# Shaping a minibinder for a CPA2 antiporter regulatory subunit

The starting design is a 72-residue minibinder that lays two helices against its target, the regulatory subunit of a CPA2-family potassium/proton antiporter from Actinomycetes. Nothing here is measured: every structure and every effect on binding is a computed prediction.

Target sequence: MNVEISSRVLPGIGVCQEIELRDEHRIGIVTRRTGLRDLVIYDEDGDGSALSIALTDDEANAVAEILGAPQLTSRLAALQMQAEGLIVEQLPIPHDSPYARRPLGDTQVRTLTGASIVAVLRRSAAIPSPTPDFVLMPGDLVVTVGTQDAVDQVAHILAGTLNPATNPATNPAPPPGTDHRPSG

Starting binder sequence: SDAELLFYYLGQFLILQAQAKELRENGQMTAEDIATFESKADNLVYALEGGDFDEMKKLTDEMYALLDRVRQ

Predicted complex (target, then binder):
């Protein structure tokens, strides 16, 4: 399935990049000379009417993150709305995660939560079935399968925050460096 | 690609969960059927985690066959 992006210069404004959707709808992004971006939605008949929404950088990044989840995981999210029980969720590795730049196995996700990590998404590439030796990086999205509670616990583990439902003996906010907690 | 195939079986897993949920709510699954389905679902998650595509296919086929029998 290939969608072509067309580009055109808007004199005095910036660059507009558009795609044609099915059912002849069109959307575009105007990148202004200032760097700011507008989301544009055109009427079906192409009569020049358009909804234009200016986005801050943070808003544009949030939209891009939501839309730029790999197409495969977006389809899975839609299927999940019809299912109950085990769910599939993509969870970010925060830049300040205690597991950033460390092997996946250090998270102990399955042991601590019962959930499974089945893929890692990095820069829109998917790494299926990562081994415990796979090194996580800030900004990775880990595709996680488990109950809602288990998946929520994984999110807390990756963020380095306490979950009230977990054992408090696992120091949730360690200082930088090694874990020197006393045994017991 | 391996990534596309993994997400295909992950999608099948979610479809199976939705179909099983519907059958359970309709009272169409015995306790044995439920236990068997849940055991296969757990094993399918392990196959997804481990990248065992032959096992993914086998378990997916077996789970659909179970639900088809339940509907009859």
């Amino acid at each position: 399935m290939n969608v072509e992006i067309s580009s055109r210069v808007l004199p005095g404004i910036g660059v507009c990049q558009e795609i044609e959707l099915r059912d002849e709808h069109r959307i575009g992004i105007v990148t202004r000379r200032t760097g700011l971006r507008d989301l544009v939605i055109y009427d079906e008949d192409g009569d020049g009417s358009a909804l234009s929404i200016a986005l801050t950088d943070d808003e544009a990044n949030a939209v891009a993150e939501i839309l730029g989840a790999p197409q495969l995981t977006s389809r899975l999210a839609a299927l999940q709305m019809q299912a109950e029980g085990l769910i599939v969720e993509q969870l970010p590795i925060p830049h300040d995660s205690p597991y950033a730049r460390r092997p996946l196995g250090d998270t102990q996700v399955r042991t601590l939560t019962g959930a499974s990590i089945v893929a890692v998404l990095r820069r829109s590439a998917a790494i299926p079935s990562p081994t415990p030796d796979f090194v996580l990086m800030p900004g990775d999205l880990v595709v996680t399968v488990g109950t809602q509670d288990a998946v929520d616990q994984v999110a807390h583990i990756l963020a380095g925050t306490l979950n009230p439902a977990t054992n408090p003996a696992t120091n949730p906010a360690p200082p930088p460096g090694t874990d020197h907690r006393p045994s017991g | 690609s391996d990534a596309e195939l993994l997400f295909y079986y992950l999608g099948q897993f979610l479809i199976l969960q939705a179909q099983a949920k519907e059958l359970r709510e309709n009272g169409q699954m015995t306790a044995e059927d439920i236990a068997t389905f849940e055991s296969k679902a757990d094993n399918l998650v392990y196959a997804l985690e481990g990248g065992d595509f032959d096992e993914m296919k086998k378990l997916t086929d077996e789970m659909y066959a179970l639900l088809d029998r339940v509907r009859q």

The binder's first helix sets F7, L10, F13 and L14 against a hydrophobic stretch of the target that includes L76, V88, V143 and V145. Its second helix reaches the target's R110, S116 and V118, and the following loop meets the target's S129. Each variant is made from the best design so far, and mutations always name binder residues.

## The helices and the loop

Q: Is the I34V variant predicted to bind the target worse than the starting design?

A: No, it is about equivalent. Position 34, in the second helix, has no lasting target contact as either isoleucine or valine. Elsewhere, binder L14 gains contact with target Q80 and binder Y46 hydrogen-bonds to target R110, to no clear benefit. The starting design stays.

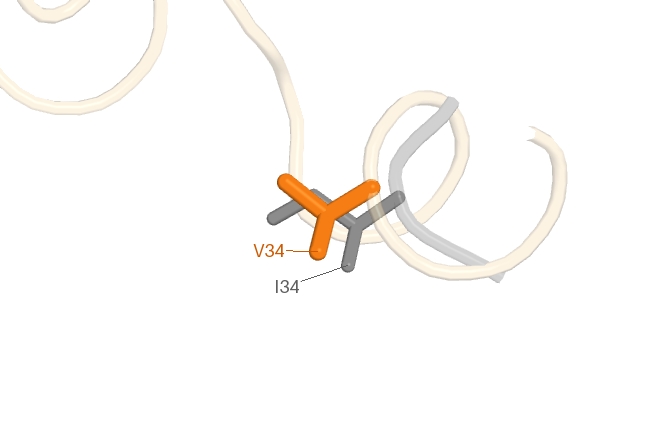
The I34V site, with no target residue close enough to draw; close-ups show old side chains in gray, new ones in orange and target residues in blue. These views use one predicted model apiece and draw its polar contacts as dashes; the text goes by what most predictions agree on, which may be fewer bonds.

Q: How does L6A stack up against the best design so far on predicted binding?

A: Far behind it. L6, early in the first helix, rests against the target's P128, and with alanine the binder has no reliable placement. A methyl group is probably too short to cover the proline ring, so L6 stays.

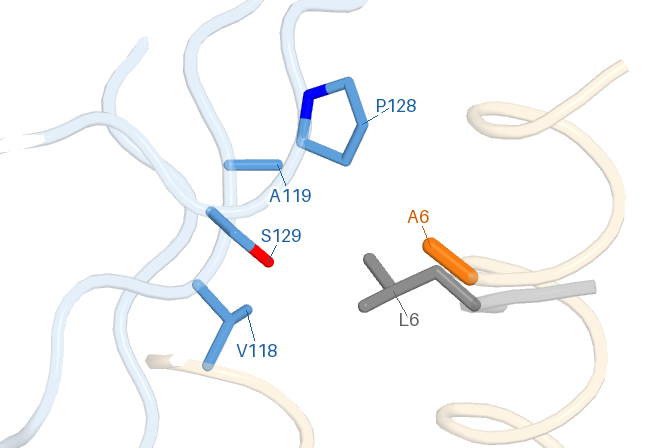
L6A near target V118, A119, P128 and S129.

Q: Would L10F be expected to raise or lower binding?

A: Lower it sharply, most likely. L10 fits against the target's L76 and V88, whereas the phenylalanine variant finds no convincing position. Both side chains are hydrophobic, so the likely trouble is the ring's size and shape. Leucine is kept.

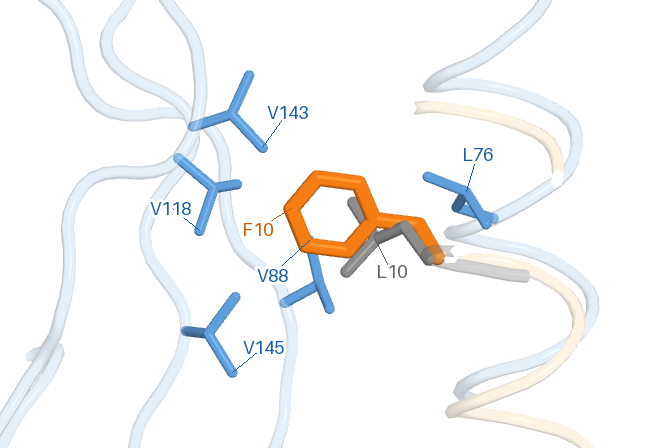
L10F overlaid on the earlier pose, among target L76, V88, V118, V143 and V145.

Q: What does G51P do to predicted affinity?

A: It lowers it greatly. G51, in the loop after the second helix, makes a backbone hydrogen bond to the target's S129. Proline leaves the binding pose uncertain, perhaps because it restricts the backbone and lacks an amide hydrogen. Glycine stays.

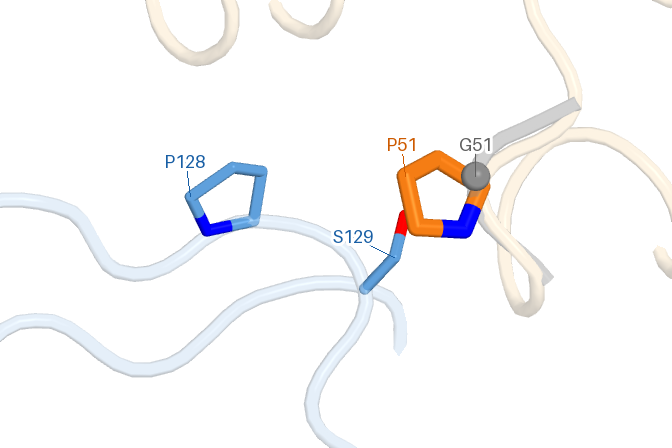
G51P overlaid on the earlier pose, beside target P128 and S129.

## The first helix and its surroundings

Q: Is the D2F and L10R variant predicted to bind worse than the best design so far?

A: Yes, far worse. Binder D2 only grazes the target's P128, while L10 meets target L76 and V88. With both changed, no dependable pose emerges. An arginine charge among hydrophobic residues is a plausible cause, though D2F may contribute. Neither is kept.

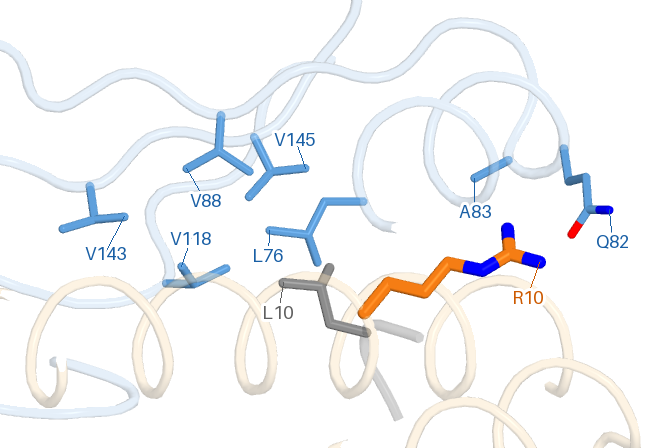
L10R among target L76, V88, V118, V143 and V145.

Q: How does A3Y with L14E compare on predicted binding?

A: It falls far behind. A3 sits against the target's A126, and L14 against its L76, L79 and V88, but the variant cannot be placed with confidence. Tyrosine may crowd a tight spot, or glutamate may bring a charge too close to nonpolar surface. The two effects cannot be separated, and both mutations are dropped.

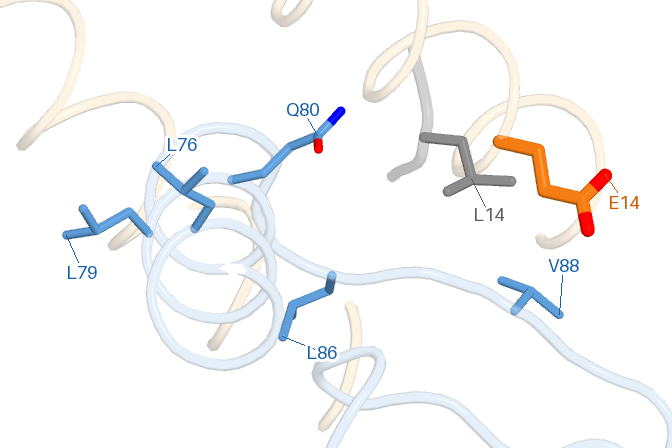
L14E near target L76, L79, Q80, L86 and V88.

Q: Would L14Q with E38R be expected to raise or lower binding?

A: Raise it, most likely. Of leucine's three target partners, Q14 retains only V88. In the second helix, E38 has no steady contact, while R38 brushes the target's E84, L86 and T147. Binder Q17 now lies against target L86 and hydrogen-bonds to its backbone, although binder A3, F7 and L10 lose target A126, L72 and L76, respectively.

The new hydrogen bond may help, as may a positive charge near target E84, but neither mutation can be credited alone. Both are carried forward.

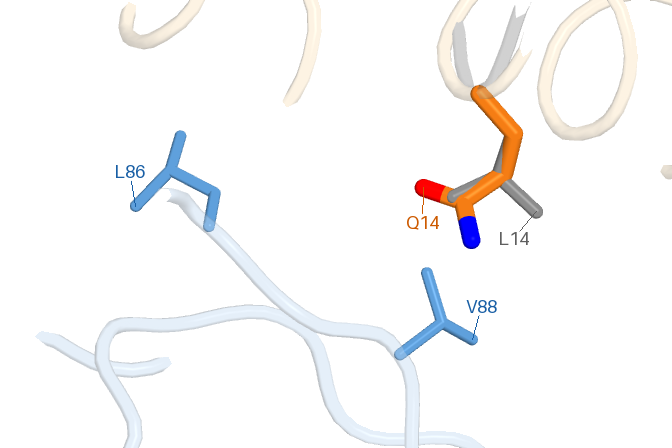
L14Q beside target L86 and V88, with the old binder overlaid on the new pose.

## The target's strands and the L86 loop

Q: What does L48M do to predicted affinity?

A: It leaves it essentially unchanged. Late in the second helix, methionine touches the target's V118 and keeps the backbone hydrogen bond to target S129, just as leucine does. Binder L10 also reaches V118. The two similarly sized hydrophobic residues seem interchangeable here, and L48 stays.

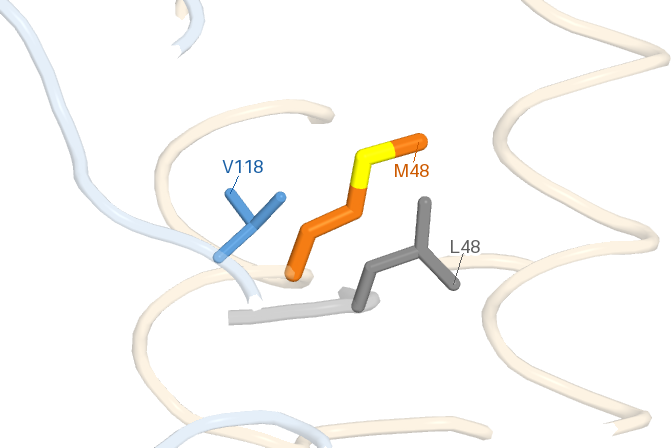
L48M beside target V118.

Q: Is the F13K and V45M variant predicted to bind worse than the best design so far?

A: Yes, much worse. F13 covers the target's L86, and V45, in the second helix, meets its V145. The variant has no trustworthy pose. Lysine adds charge to a hydrophobic contact and methionine may be too long for valine's space; either could be responsible, and neither is kept.

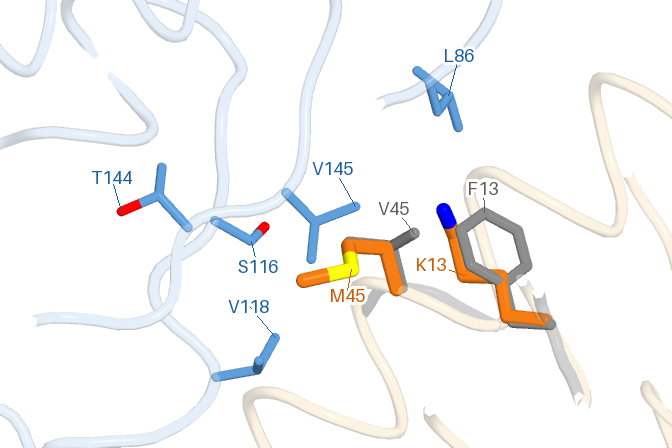
V45M and F13K overlaid on the earlier pose, near target L86, S116, V118 and V145.

Q: How does F13M with E32S stack up on predicted binding?

A: It comes out ahead. M13 keeps phenylalanine's contact with the target's L86, and position 32 in the second helix has no regular target contact before or after. The contacts do not explain the gain. Flexible methionine might fit more easily, or removing an acidic residue might help, and both mutations are carried forward.

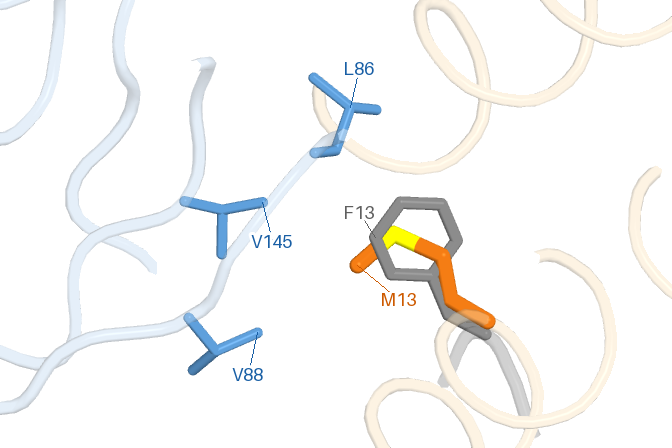
F13M near target L86, V88 and V145.

Q: Would L10V be expected to raise or lower binding?

A: Lower it greatly, most likely. Valine still touches the target's V88, as leucine does, so no lost partner accounts for the drop. Being shorter and less suited to a helix, it may fill the space poorly. Together with L10F, this suggests a narrow preference for leucine, which stays.

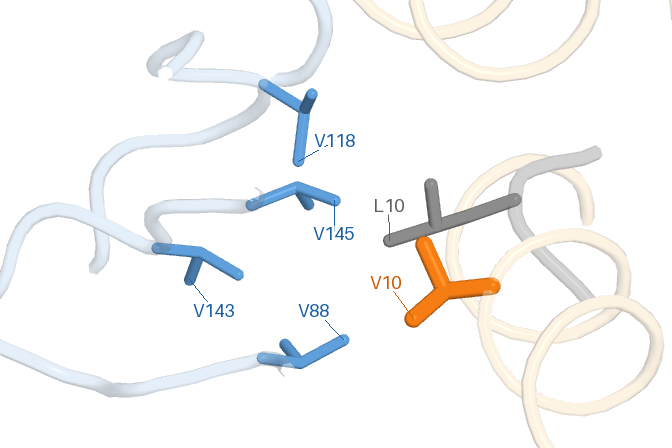
L10V among target V88, V118, V143 and V145.

Q: What do L10K and V45W together do to predicted affinity?

A: They lower it steeply. L10 and V45 meet the target's V88 and V145, respectively, and replacing them leaves no credible pose. A charge at one hydrophobic site and a large ring at the other could each disrupt the fit. Both are dropped.

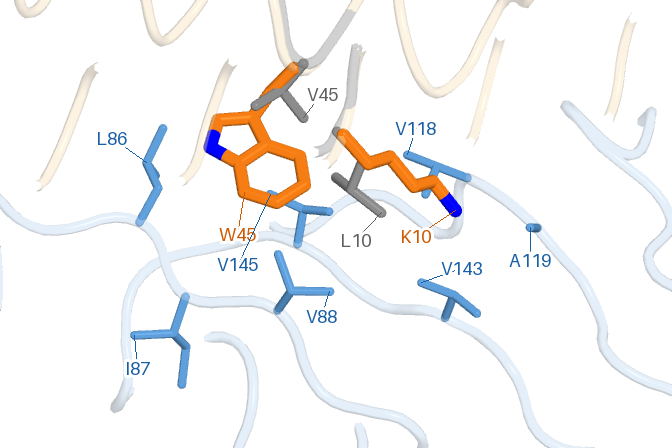
V45W and L10K overlaid on the earlier pose, near target L86, V88, V118, V143 and V145.

Q: Is the A41R variant predicted to bind worse than the best design so far?

A: No, it is better. From the second helix, alanine only just reaches the target's L86, whereas arginine lies against it. The long hydrocarbon stem probably supplies that contact while leaving the charged tip exposed to water. This single mutation is carried forward.

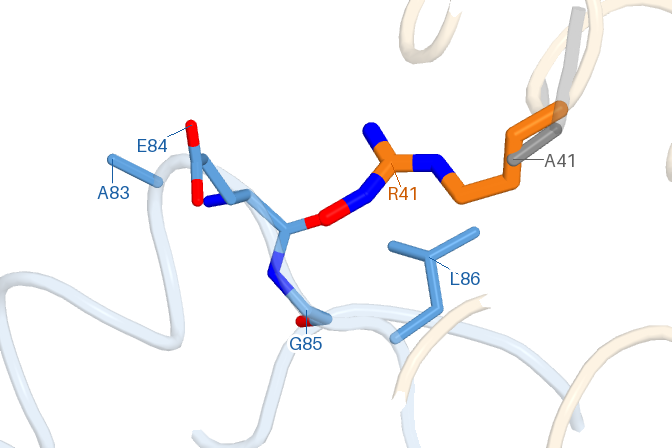
A41R beside target A83, E84, G85 and L86.

## Around target V118, S129 and R110

Q: How does I34V with L48M compare on predicted binding?

A: It is roughly level, as each mutation is separately. V34 remains clear of the target, and M48 preserves the contacts with target V118 and S129. Binder L6 and L10 gain V118, while binder Q14 and Y46 lose target V88 and R110. These changes may offset one another, and neither mutation is adopted.

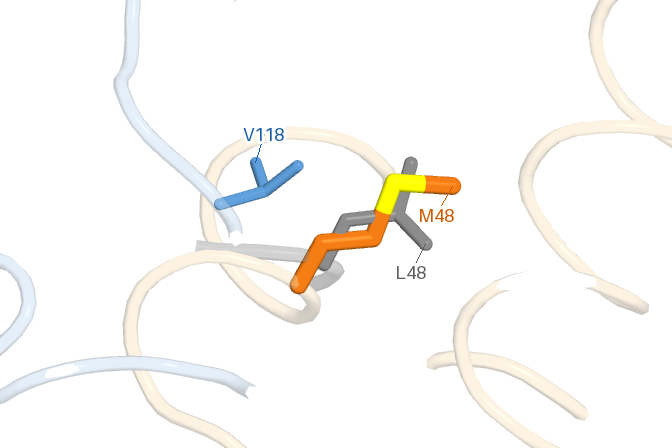
L48M next to target V118.

Q: Would L48I be expected to raise or lower binding?

A: Lower it, most likely. Isoleucine retains the contact with target V118 and the backbone bond to target S129. Binder L6 and L10 gain V118 and binder Q14 loses target V88, but the previous variant does the same without penalty, so the contacts leave the decline unexplained. Unlike leucine and methionine, isoleucine branches next to the backbone, which may fit less well. L48 stays.

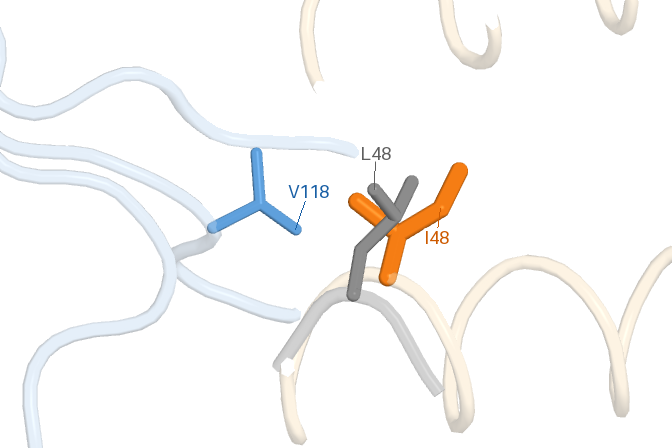
L48I beside target V118.

Q: What do D2Y and G51Q together do to predicted affinity?

A: They lower it substantially. Y2 only skims the target's P128, like the aspartate before it. Q51 touches target S129 but lacks glycine's backbone hydrogen bond. The binder shifts, and its A3 and F7 lose target P128 and A119. As with G51P, the loop may need glycine's freedom, though D2Y could share the blame. Neither is kept.

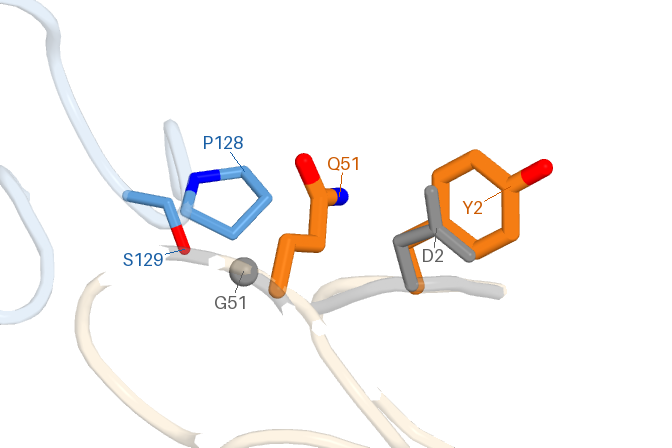
G51Q and D2Y near target P128 and S129.

Q: Is the Y46M and E49A variant predicted to bind worse than the best design so far?

A: Yes, far worse. In the second helix, Y46 leans on the target's R110, while E49 forms a salt bridge with R110 and both touches and hydrogen-bonds to target S116. Without them, no well-defined pose remains. Alanine can make neither polar bond, a likely cost, but losing the tyrosine ring may matter too. Both original residues stay.

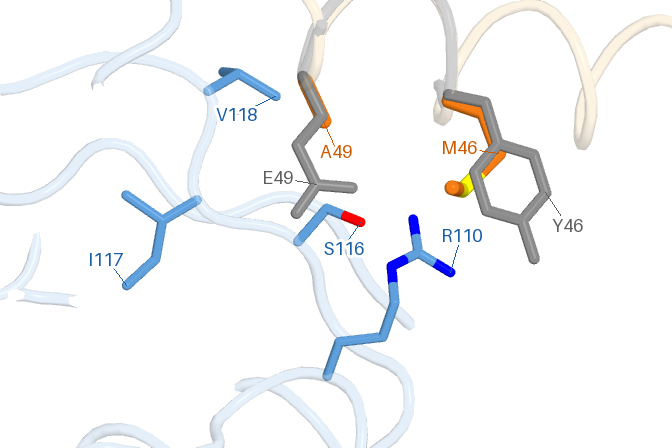
E49A and Y46M overlaid on the earlier pose, near target R110, S116, I117 and V118.

## Around target E84

Q: How does R24K stack up against the best design so far on predicted binding?

A: Roughly level. Arginine and lysine at this first-helix position both form a salt bridge with the target's E84, suggesting that either positive side chain will serve. R24 stays.

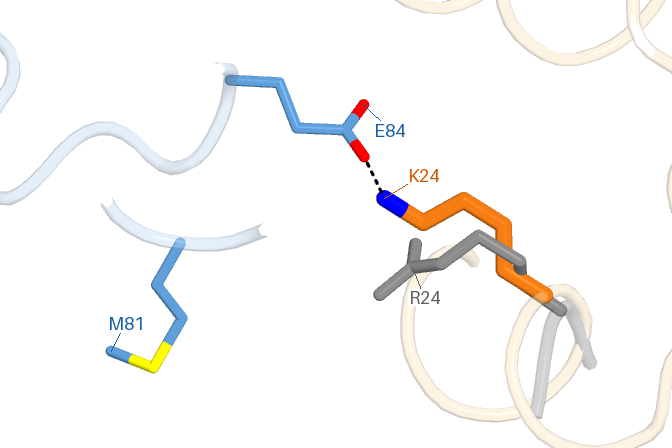
R24K near target M81 and E84.

## What this target wants

The best design overall carries F13M, L14Q, E32S, E38R and A41R. It has a confidently modelled interface and is predicted to bind far better than the starting design.

Final binder sequence: SDAELLFYYLGQMQILQAQAKELRENGQMTASDIATFRSKRDNLVYALEGGDFDEMKKLTDEMYALLDRVRQ

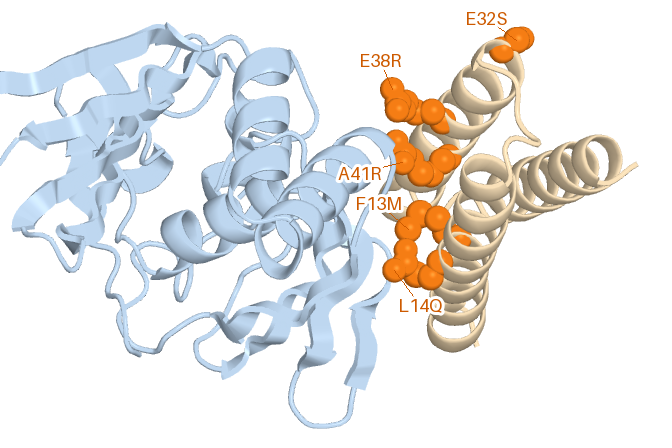
The final complex, with the target in pale blue, the binder in pale orange and side chains that differ from the start as orange spheres.

The predictions favor a closely fitted hydrophobic center: binder L6 against target P128, L10 against target V88, and leucine or methionine at 48 against target V118. Binder F7 covers target A119, L121 and V143, though it is never varied. Binder V45 meets target V145, and larger replacements do poorly, albeit only in paired mutations.

Around that center, the predictions favor polar partners. Binder Q17 bonds to the backbone of target L86, R41 lies along its side chain, and arginine or lysine at 24 pairs with target E84. Binder Y46 and E49 engage target R110, E49 also bonds to target S116, and G51 meets target S129 through its backbone. Q14 with R38, and M13 with S32, are supported only as pairs.

On these predictions, avoid shrinking L6, making L10 larger, smaller or charged, placing isoleucine at 48, replacing G51, or removing Y46 and E49 together.